# Mutating a minibinder against endoribonuclease YbeY

Target, YbeY from Bacteriovoracales: MEISGKYLNISVSDNSKSPWESKSVLKMLKDSLEVIEKFIYSSKTTLNKKSHPQILLDLHFCGDTRMRAINKAHRGKDKTTDVLSFPGFESLRADGVSDVYDGMIHLGDIIISRQVAQKQAREFKITVADEVIHLFVHGLLHVLGYDHEISEEEEIIMTDLENKILKDISKSRKK

Starting minibinder, 76 residues: METRLERLLRRYKAGGGGKLEEIEEVVRQMSIDELREALQALRRALEEEVEDADDFLFFIKVKRIVYRVYGRRLYQ

The two are predicted to dock like this:
């Protein structure tokens, strides 16, 4: 399944055997693409429309059992989590040092647990689609080279960017 | 028609162990058509067939290598 904007193509895989909020989640992602593309080509990244006219990203939805296994294999943590990211580049930040080629850029992979997203949506009293877009934006920033665990300064930077993007997404949906 | 990459991945699973440099060398020699076929196969495997978490992570790493080579070739 693919969700396509003018520049960004998100390939979505979902191994669910049971119904879940997938239709509203995919609509939220589609409706958010213009804001996401604007950030990808912002002054915060090394990417621009002239040099990088085609951007690809893979998004995977899985259950807690698979997320726990992946988290154990990747980070050594034998527990589930809400989102994991696998960047294609060391950093695509404007202030990073990266060797970025021209053309088609595959940003990386984002993996989201359906069950953790559902649990967190209930806890925060928001829709599952709202929670998934929050997790997606968090994962996107990691794919672009942000890491809130490095320092308090980096936590503030990433939090501020995340909040700005989510605010712009919310604003664009009020048409 | 098994691609060179598919053959190498089978050898890896048979006990070759983490030879990403060898895989990268094979990928660099692939044609644009071979790269496209490899990406379709890797995407299908990651979506439908791979159950083992270590294999999943390995295929993610291989896909990253294939995309880097493919992307550079398309826009040279």
């Amino acid at each position: 399944m693919e969700i396509s904007g003018k520049y960004l193509n998100i390939s979505v895989s979902d191994n669910s055997k049971s119904p879940w909020e997938s239709k509203s989640v995919l609509k939220m992602l589609k409706d958010s693409l213009e804001v996401i593309e604007k950030f990808i080509y912002s002054s915060k990244t090394t990417l621009n429309k002239k040099s990088h006219p085609q951007i690809l990203l893979d998004l995977h939805f899985c259950g807690d059992t698979r997320m726990r296994a992946i988290n154990k294999a990747h980070r050594g943590k034998d527990k589930t989590t809400d989102v994991l990211s696998f960047p294609g580049f060391e950093s695509l930040r404007a202030d990073g040092v990266s060797d970025v080629y021209d053309g088609m850029i595959h940003l990386g992979d984002i993996i989201i647990s359906r069950q953790v997203a559902q649990k967190q949506a209930r806890e925060f009293k928001i829709t599952v689609a709202d929670e998934v877009i929050h997790l997606f934006v968090h994962g996107l920033l990691h794919v672009l080279g942000y890491d809130h665990e490095i320092s308090e300064e980096e936590e503030i930077i990433m939090t501020d960017l995340e909040n700005k993007i989510l605010k712009d997404i919310s604003k664009s949906r009020k048409k | 028609m098994e691609t060179r990459l598919e053959r190498l991945l089978r050898r890896y699973k048979a006990g070759g162990g983490g030879k990403l440099e060898e895989i990268e060398e094979v990928v660099r020699q692939m044609s644009i058509d071979e790269l496209r076929e490899a990406l379709q196969a890797l995407r299908r495997a990651l979506e439908e067939e791979v159950e083992d978490a270590d294999d999943f992570l390995f295929f993610i790493k291989v896909k990253r290598i294939v995309y880097r080579v493919y992307g550079r070739r398309l826009y040279q």

The site runs from a target helix bearing Arg66, Ile70 and His74, across strands bearing Phe86, Asp109 and His106, to a loop around Tyr101. The binder covers it mainly with its fourth helix. All structures and outcomes here are computed rather than measured, so real binding may differ.

## 1. Positions 43 and 67

The first mutant has lysine in place of Arg43, which pairs with target Glu2, and phenylalanine in place of Tyr67, which rests on target Leu56, Met104 and His106. It is predicted to perform better than the starting design and becomes the incumbent, the design on which further mutations are made.

Lys43 keeps the salt bridge and adds a hydrogen bond to target Ser11. Phe67 keeps its neighbours and gains a backbone hydrogen bond to target Tyr101. A ring without a hydroxyl may suit this largely nonpolar patch, though either mutation could be responsible.

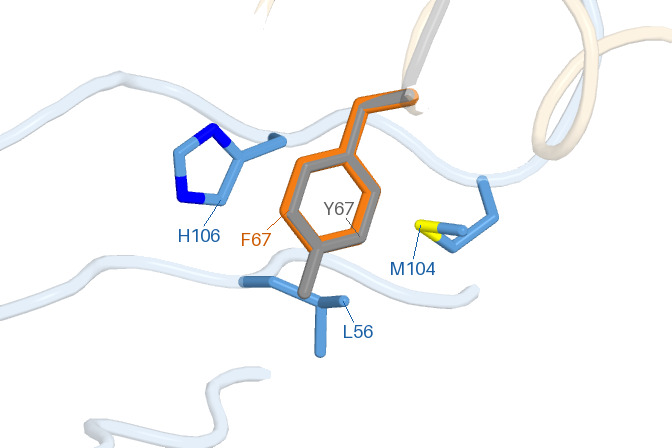
Phenylalanine (orange) in place of Tyr67 (gray), with target Leu56, Met104 and His106 (blue). In every panel, a dashed line is a polar contact in that particular model; some don't hold up in repeat predictions, and the text doesn't count them.

## 2. Positions 51, 53 and 68

Aspartate goes in place of Glu51, which grazes target Arg66; serine in place of Ala53, which sits against target Ala69 and Ile70; and leucine in place of Arg68, which contacts target Phe89, Asp99 and Tyr101. With these mutations, the modelled hold loosens sharply, and the incumbent stays.

Asp51 has no lasting contact, Ser53 hydrogen-bonds to the backbone of target Ala69, and Leu68 lacks the salt bridge to target Asp99. The backbone bond from binder Val50 to target Arg66 also disappears, so a disturbed binder loop may contribute.

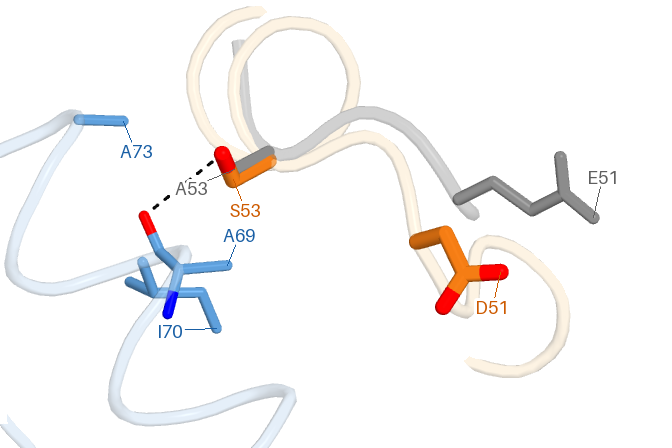
Serine in place of Ala53 and aspartate in place of Glu51, with target Ala69, Ile70 and Ala73.

## 3. Positions 51 and 67

This mutant combines aspartate in place of Glu51, near target Arg66, with histidine in place of Phe67, which covers target Leu56, Met104 and His106. Were the binder to take on both, the expected result would be a loss of binding, so neither is kept.

Asp51 makes a backbone hydrogen bond to target Arg66, while His67 retains only target His106. The smaller, more polar ring probably covers the leucine and methionine poorly.

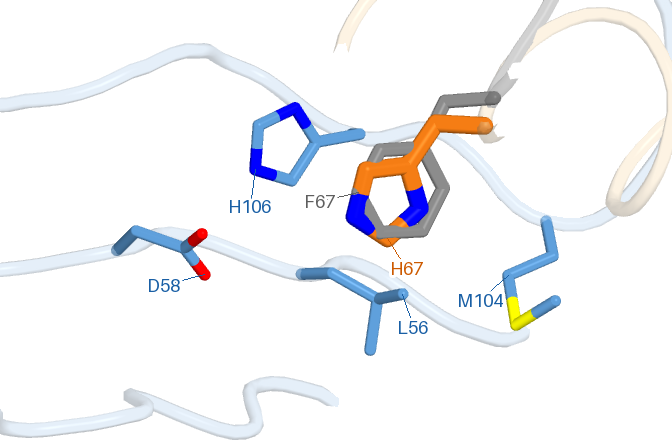
Histidine in place of Phe67, with target Leu56, Asp58, Met104 and His106.

## 4. Positions 49 and 67

Here isoleucine stands in place of Glu49, which has no stable target contact, and valine in place of Phe67, the ring on target Leu56, Met104 and His106. Following these mutations, predicted binding is greatly reduced, and the incumbent remains.

Ile49 likewise finds no partner, and Val67 reaches only target His106. Being hydrophobic is apparently not enough: valine is short, and its branched shape is also less favorable in a helix.

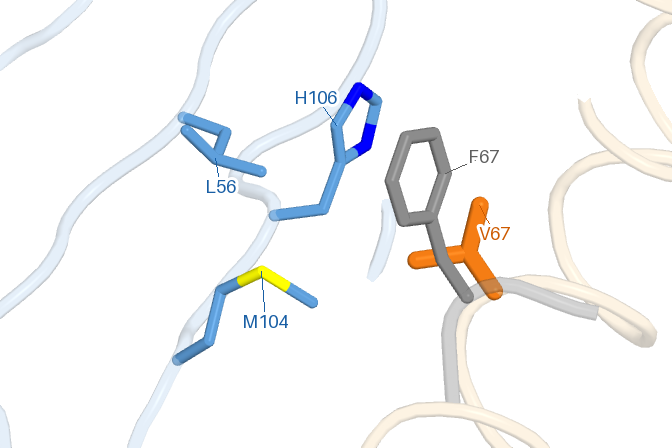
Valine in place of Phe67, with target Leu56, Met104 and His106.

## 5. Positions 57 and 64

The mutations are phenylalanine in place of Leu57, which nestles against target Ala73, His74 and Phe86, and lysine in place of Arg64, which hydrogen-bonds to the backbone of target Gly88. The mutant is predicted to perform far worse than the incumbent and is dropped.

Phe57 adds target Ile70 to its neighbours, while Lys64 touches target Gly88 without the hydrogen bond. The ring may be too bulky for its site, though the contacts alone do not explain so large a loss.

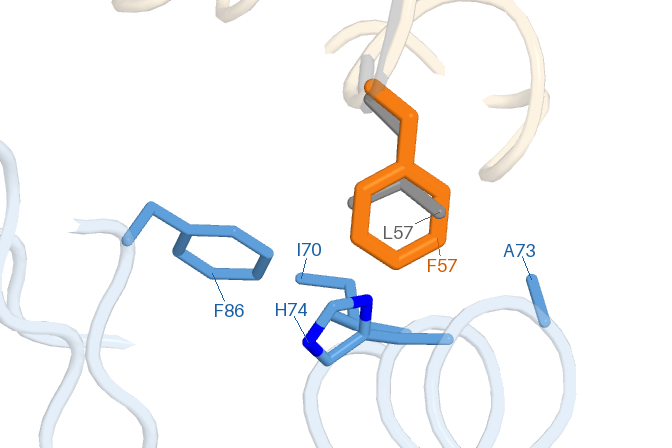
Phenylalanine in place of Leu57, with target Ile70, Ala73, His74 and Phe86.

## 6. Positions 47, 53 and 57

This mutant has asparagine in place of Glu47, which touches target Ser13; tryptophan in place of Ala53, against target Ala69 and Ile70; and threonine in place of Leu57, against target Ala73, His74 and Phe86. With all three, the computed hold loosens greatly, and none is retained.

Asn47 and Thr57 only brush the target. Trp53 trades target Ile70 for Arg66, to which binder Val50 loses its backbone bond. Plausibly, tryptophan crowds a close approach between helices while threonine underfills the leucine's site.

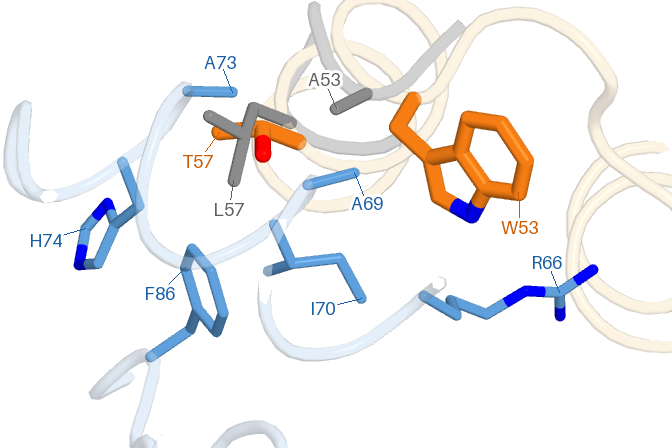
Tryptophan in place of Ala53 and threonine in place of Leu57, with target Arg66, Ala69, Ile70, His74 and Phe86.

## 7. Positions 57 and 64

Lysine goes in place of Leu57, beside target Ala73, His74 and Phe86, and serine in place of Arg64, the partner of target Gly88. Adopting the pair would be expected to weaken binding, so the incumbent stands.

Lys57 hydrogen-bonds to the backbone of target Ala73 and still meets His74, but leaves Phe86. Ser64 scarcely reaches target Gly88. A new polar bond probably cannot repay the lost nonpolar packing, although the serine may share the blame.

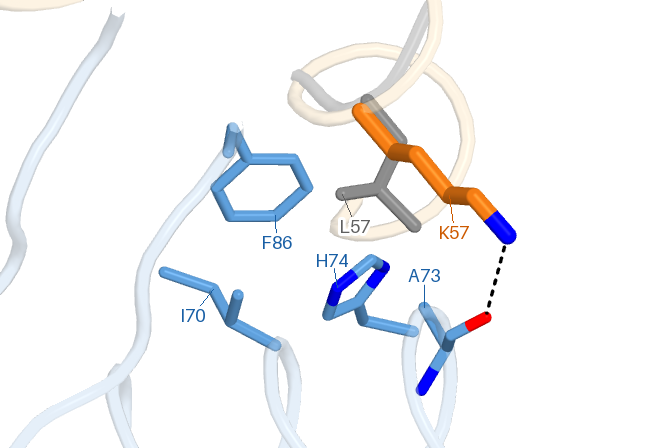
Lysine in place of Leu57, with target Ile70, Ala73, His74 and Phe86.

## 8. Positions 64 and 67

Next come asparagine in place of Arg64, which bonds to target Gly88, and glutamine in place of Phe67, which spans target Leu56, Met104 and His106. Following these mutations, modelled binding is much reduced, and both are discarded.

Asn64 hydrogen-bonds to target His106, which is also the only neighbour left to Gln67. As with histidine and valine, uncovering target Leu56 and Met104 is a likely cost. Salt bridges to target Glu2 and Asp99 vanish too.

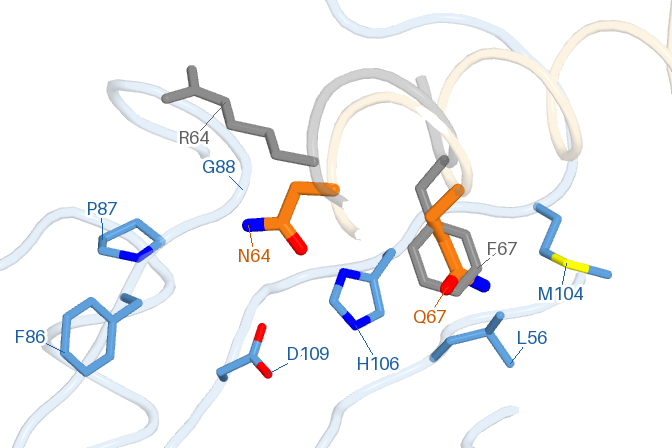
Glutamine in place of Phe67 and asparagine in place of Arg64, with target Leu56, Gly88, Met104 and His106.

## 9. Positions 43, 49 and 56

This mutant carries arginine in place of Lys43, which bonds to target Glu2 and Ser11; glutamine in place of Glu49, which lacks a regular partner; and methionine in place of Phe56, which lies on target Ile70 and Ile111. It is predicted to perform far worse than the incumbent and is set aside.

Arg43 keeps both bonds, and Gln49 stays free. Met56 keeps both isoleucines and adds target His60, so the local contacts offer little explanation. A flexible chain may fill this surface less well than a rigid ring.

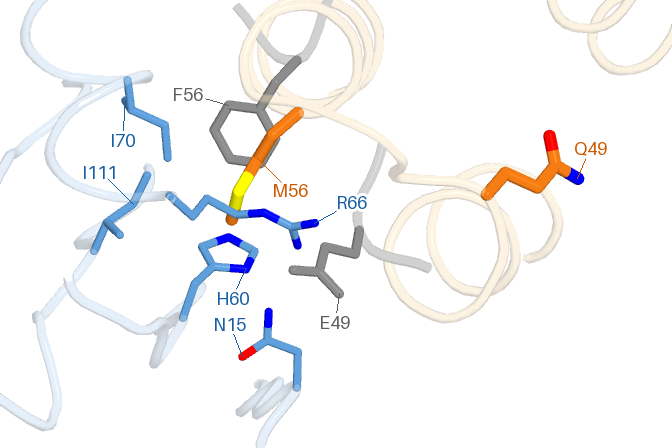
Methionine in place of Phe56 and glutamine in place of Glu49, with target His60, Arg66, Ile70 and Ile111.

## 10. Positions 64, 72 and 75

Glutamine goes in place of both Arg64, which bonds to target Gly88, and Arg72, which leans on target Tyr101. Alanine goes in place of Tyr75, which contacts target Pro53, Gly103 and Met104. With these mutations, the predicted hold tightens, and this mutant becomes the incumbent.

Gln64 hydrogen-bonds to the backbone of target Phe86, Gln72 stays on target Tyr101, and Ala75 just grazes target Asp102. Binder Glu51 gains a backbone bond to target Arg66, though binder Arg68 loses its salt bridge. Smaller side chains may let the helix settle better, but no single mutation can be credited.

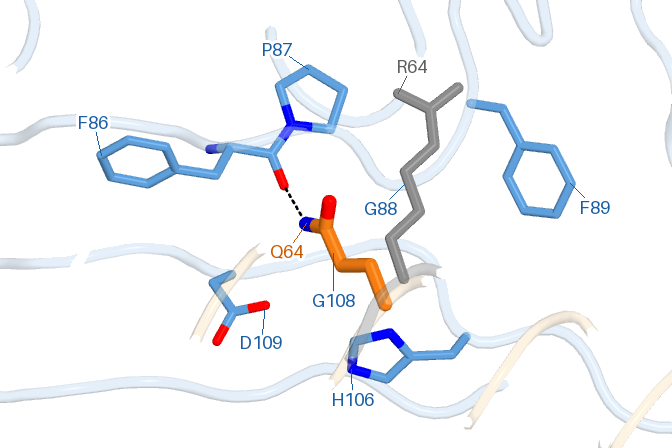
Glutamine in place of Arg64, with target Phe86, Gly88, His106 and Asp109.

## 11. Positions 56 and 67

Here histidine stands in place of Phe56, now against target Arg66, Ile70 and Ile111, and tyrosine in place of Phe67, on target Leu56, Met104 and His106. Were the binder to take these on, binding would be expected to fall, so the incumbent is unchanged.

His56 hydrogen-bonds to target Arg66 but loses Ile111, and Tyr67 loses target Met104. Both rings are more polar and each gives up a hydrophobic neighbour, which may explain the decline.

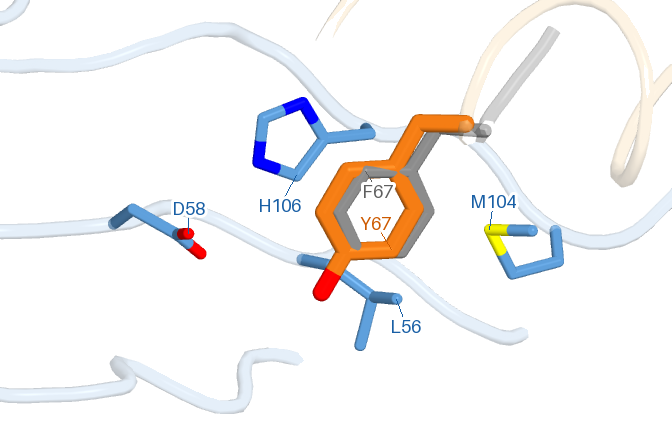
Tyrosine in place of Phe67, with target Leu56, Asp58, Met104 and His106.

## 12. Positions 17 and 57

The mutations are proline in place of Gly17, a loop residue with no persistent target contact, and isoleucine in place of Leu57, against target Ala73, His74 and Phe86. Following them, predicted binding is essentially unaltered, and the incumbent is kept.

Pro17 remains off the interface. Ile57 preserves the leucine's contacts and adds target Ile70, suggesting that the site accepts another aliphatic side chain of the same size.

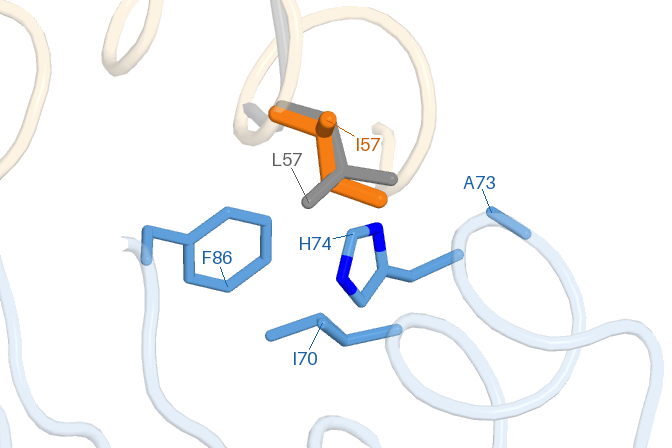
Isoleucine in place of Leu57, with target Ile70, Ala73, His74 and Phe86.

## 13. Positions 57 and 60

Isoleucine in place of Leu57, beside target Ala73, His74 and Phe86, now accompanies phenylalanine in place of Ile60, which meets target Phe86 and Asp109. The mutant is computed to perform far worse than the incumbent and goes no further.

Ile57 sits as in the previous mutant, where it is tolerated, which points to Phe60. That ring reaches target His60 and Ile111, while binder Phe56 loses its contact with the latter. The extra bulk probably displaces a useful neighbour.

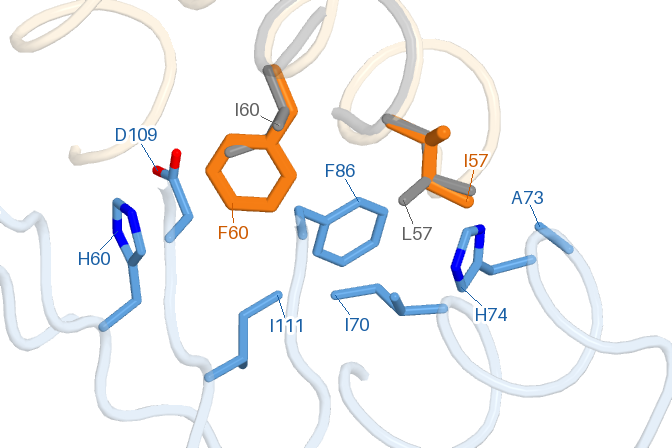
Isoleucine in place of Leu57 and phenylalanine in place of Ile60, with target His60, Phe86, Asp109 and Ile111.

## 14. Positions 56 and 67

Methionine goes in place of Phe56, on target Arg66, Ile70 and Ile111, and threonine in place of Phe67, on target Leu56, Met104 and His106. With this pair, the modelled hold loosens markedly, and the incumbent stays.

Met56 touches target His60 and Ile70, and Thr67 only target His106. Removing both rings likely leaves two hydrophobic patches poorly covered, consistent with earlier mutants at each position.

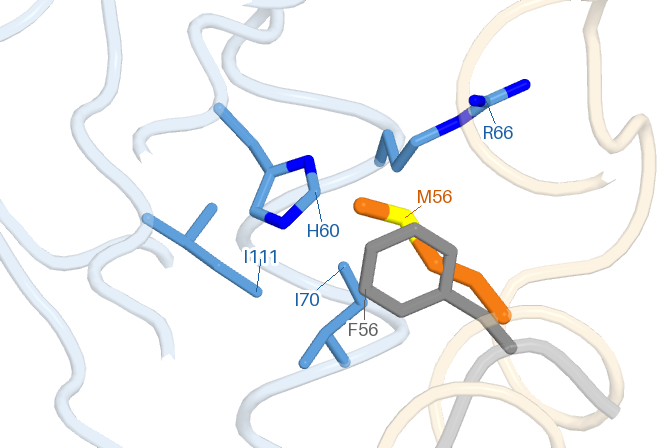
Methionine in place of Phe56, with target His60, Arg66, Ile70 and Ile111.

## 15. Positions 54 and 64

This mutant has glutamate in place of Asp54, which skims target Ala73, and phenylalanine in place of Gln64, which bonds to the backbone of target Phe86. Taking on both would bring no appreciable change in predicted binding, and neither is carried forward.

Glu54 rests on target Ala73, and Phe64 spreads over target Phe86, Pro87, Gly88, His106, Gly108 and Asp109. The broader packing may merely offset the lost hydrogen bond.

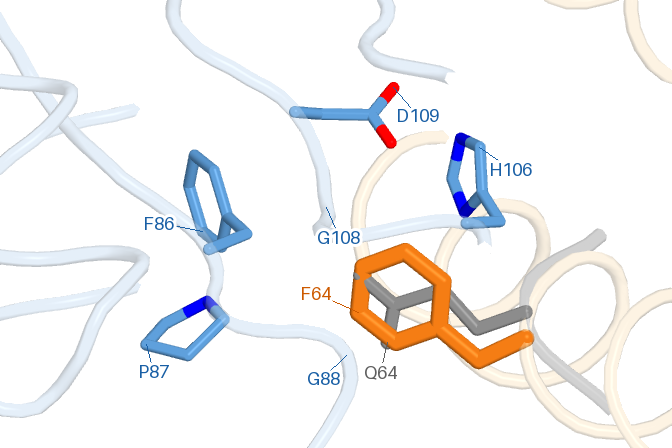
Phenylalanine in place of Gln64, with target Phe86, Pro87, Gly88, His106, Gly108 and Asp109.

## The resulting design

The best design overall is mutant 10, which inherits Lys43 and Phe67 from mutant 1 and adds Gln64, Gln72 and Ala75.

Its sequence: METRLERLLRRYKAGGGGKLEEIEEVVRQMSIDELREALQALKRALEEEVEDADDFLFFIKVKQIVFRVYGQRLAQ

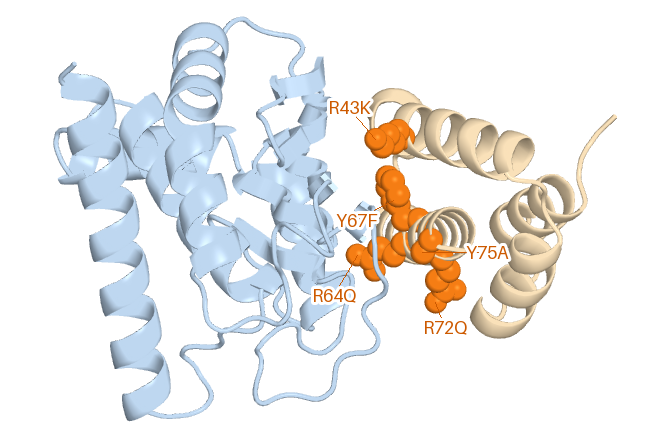
The whole final complex, with the target pale blue, the binder pale orange and side chains that differ from the start as orange spheres.

## What this target wants

The predictions favor a helix with a closely fitted hydrophobic face. On the binder, that means phenylalanine at 56 for target Ile70 and Ile111, leucine or isoleucine at 57 for target His74 and Phe86, isoleucine at 60, and phenylalanine at 67 for target Leu56 and Met104. A small alanine appears to suit position 53.

Polar contacts accompany this face. Binder Lys63 pairs with target Asp58 and Asp109, though it is never varied, and binder Val50 and Glu51 make backbone bonds to target Arg66. Position 64 accepts glutamine or phenylalanine, and binder Arg72 and Tyr75 seem dispensable.

Because the mutations come in groups, these preferences are inferences. They argue against short or polar replacements at 57 and 67, methionine or histidine at 56, and added bulk at 53, 57 or 60, even when the larger side chain touches more of the target.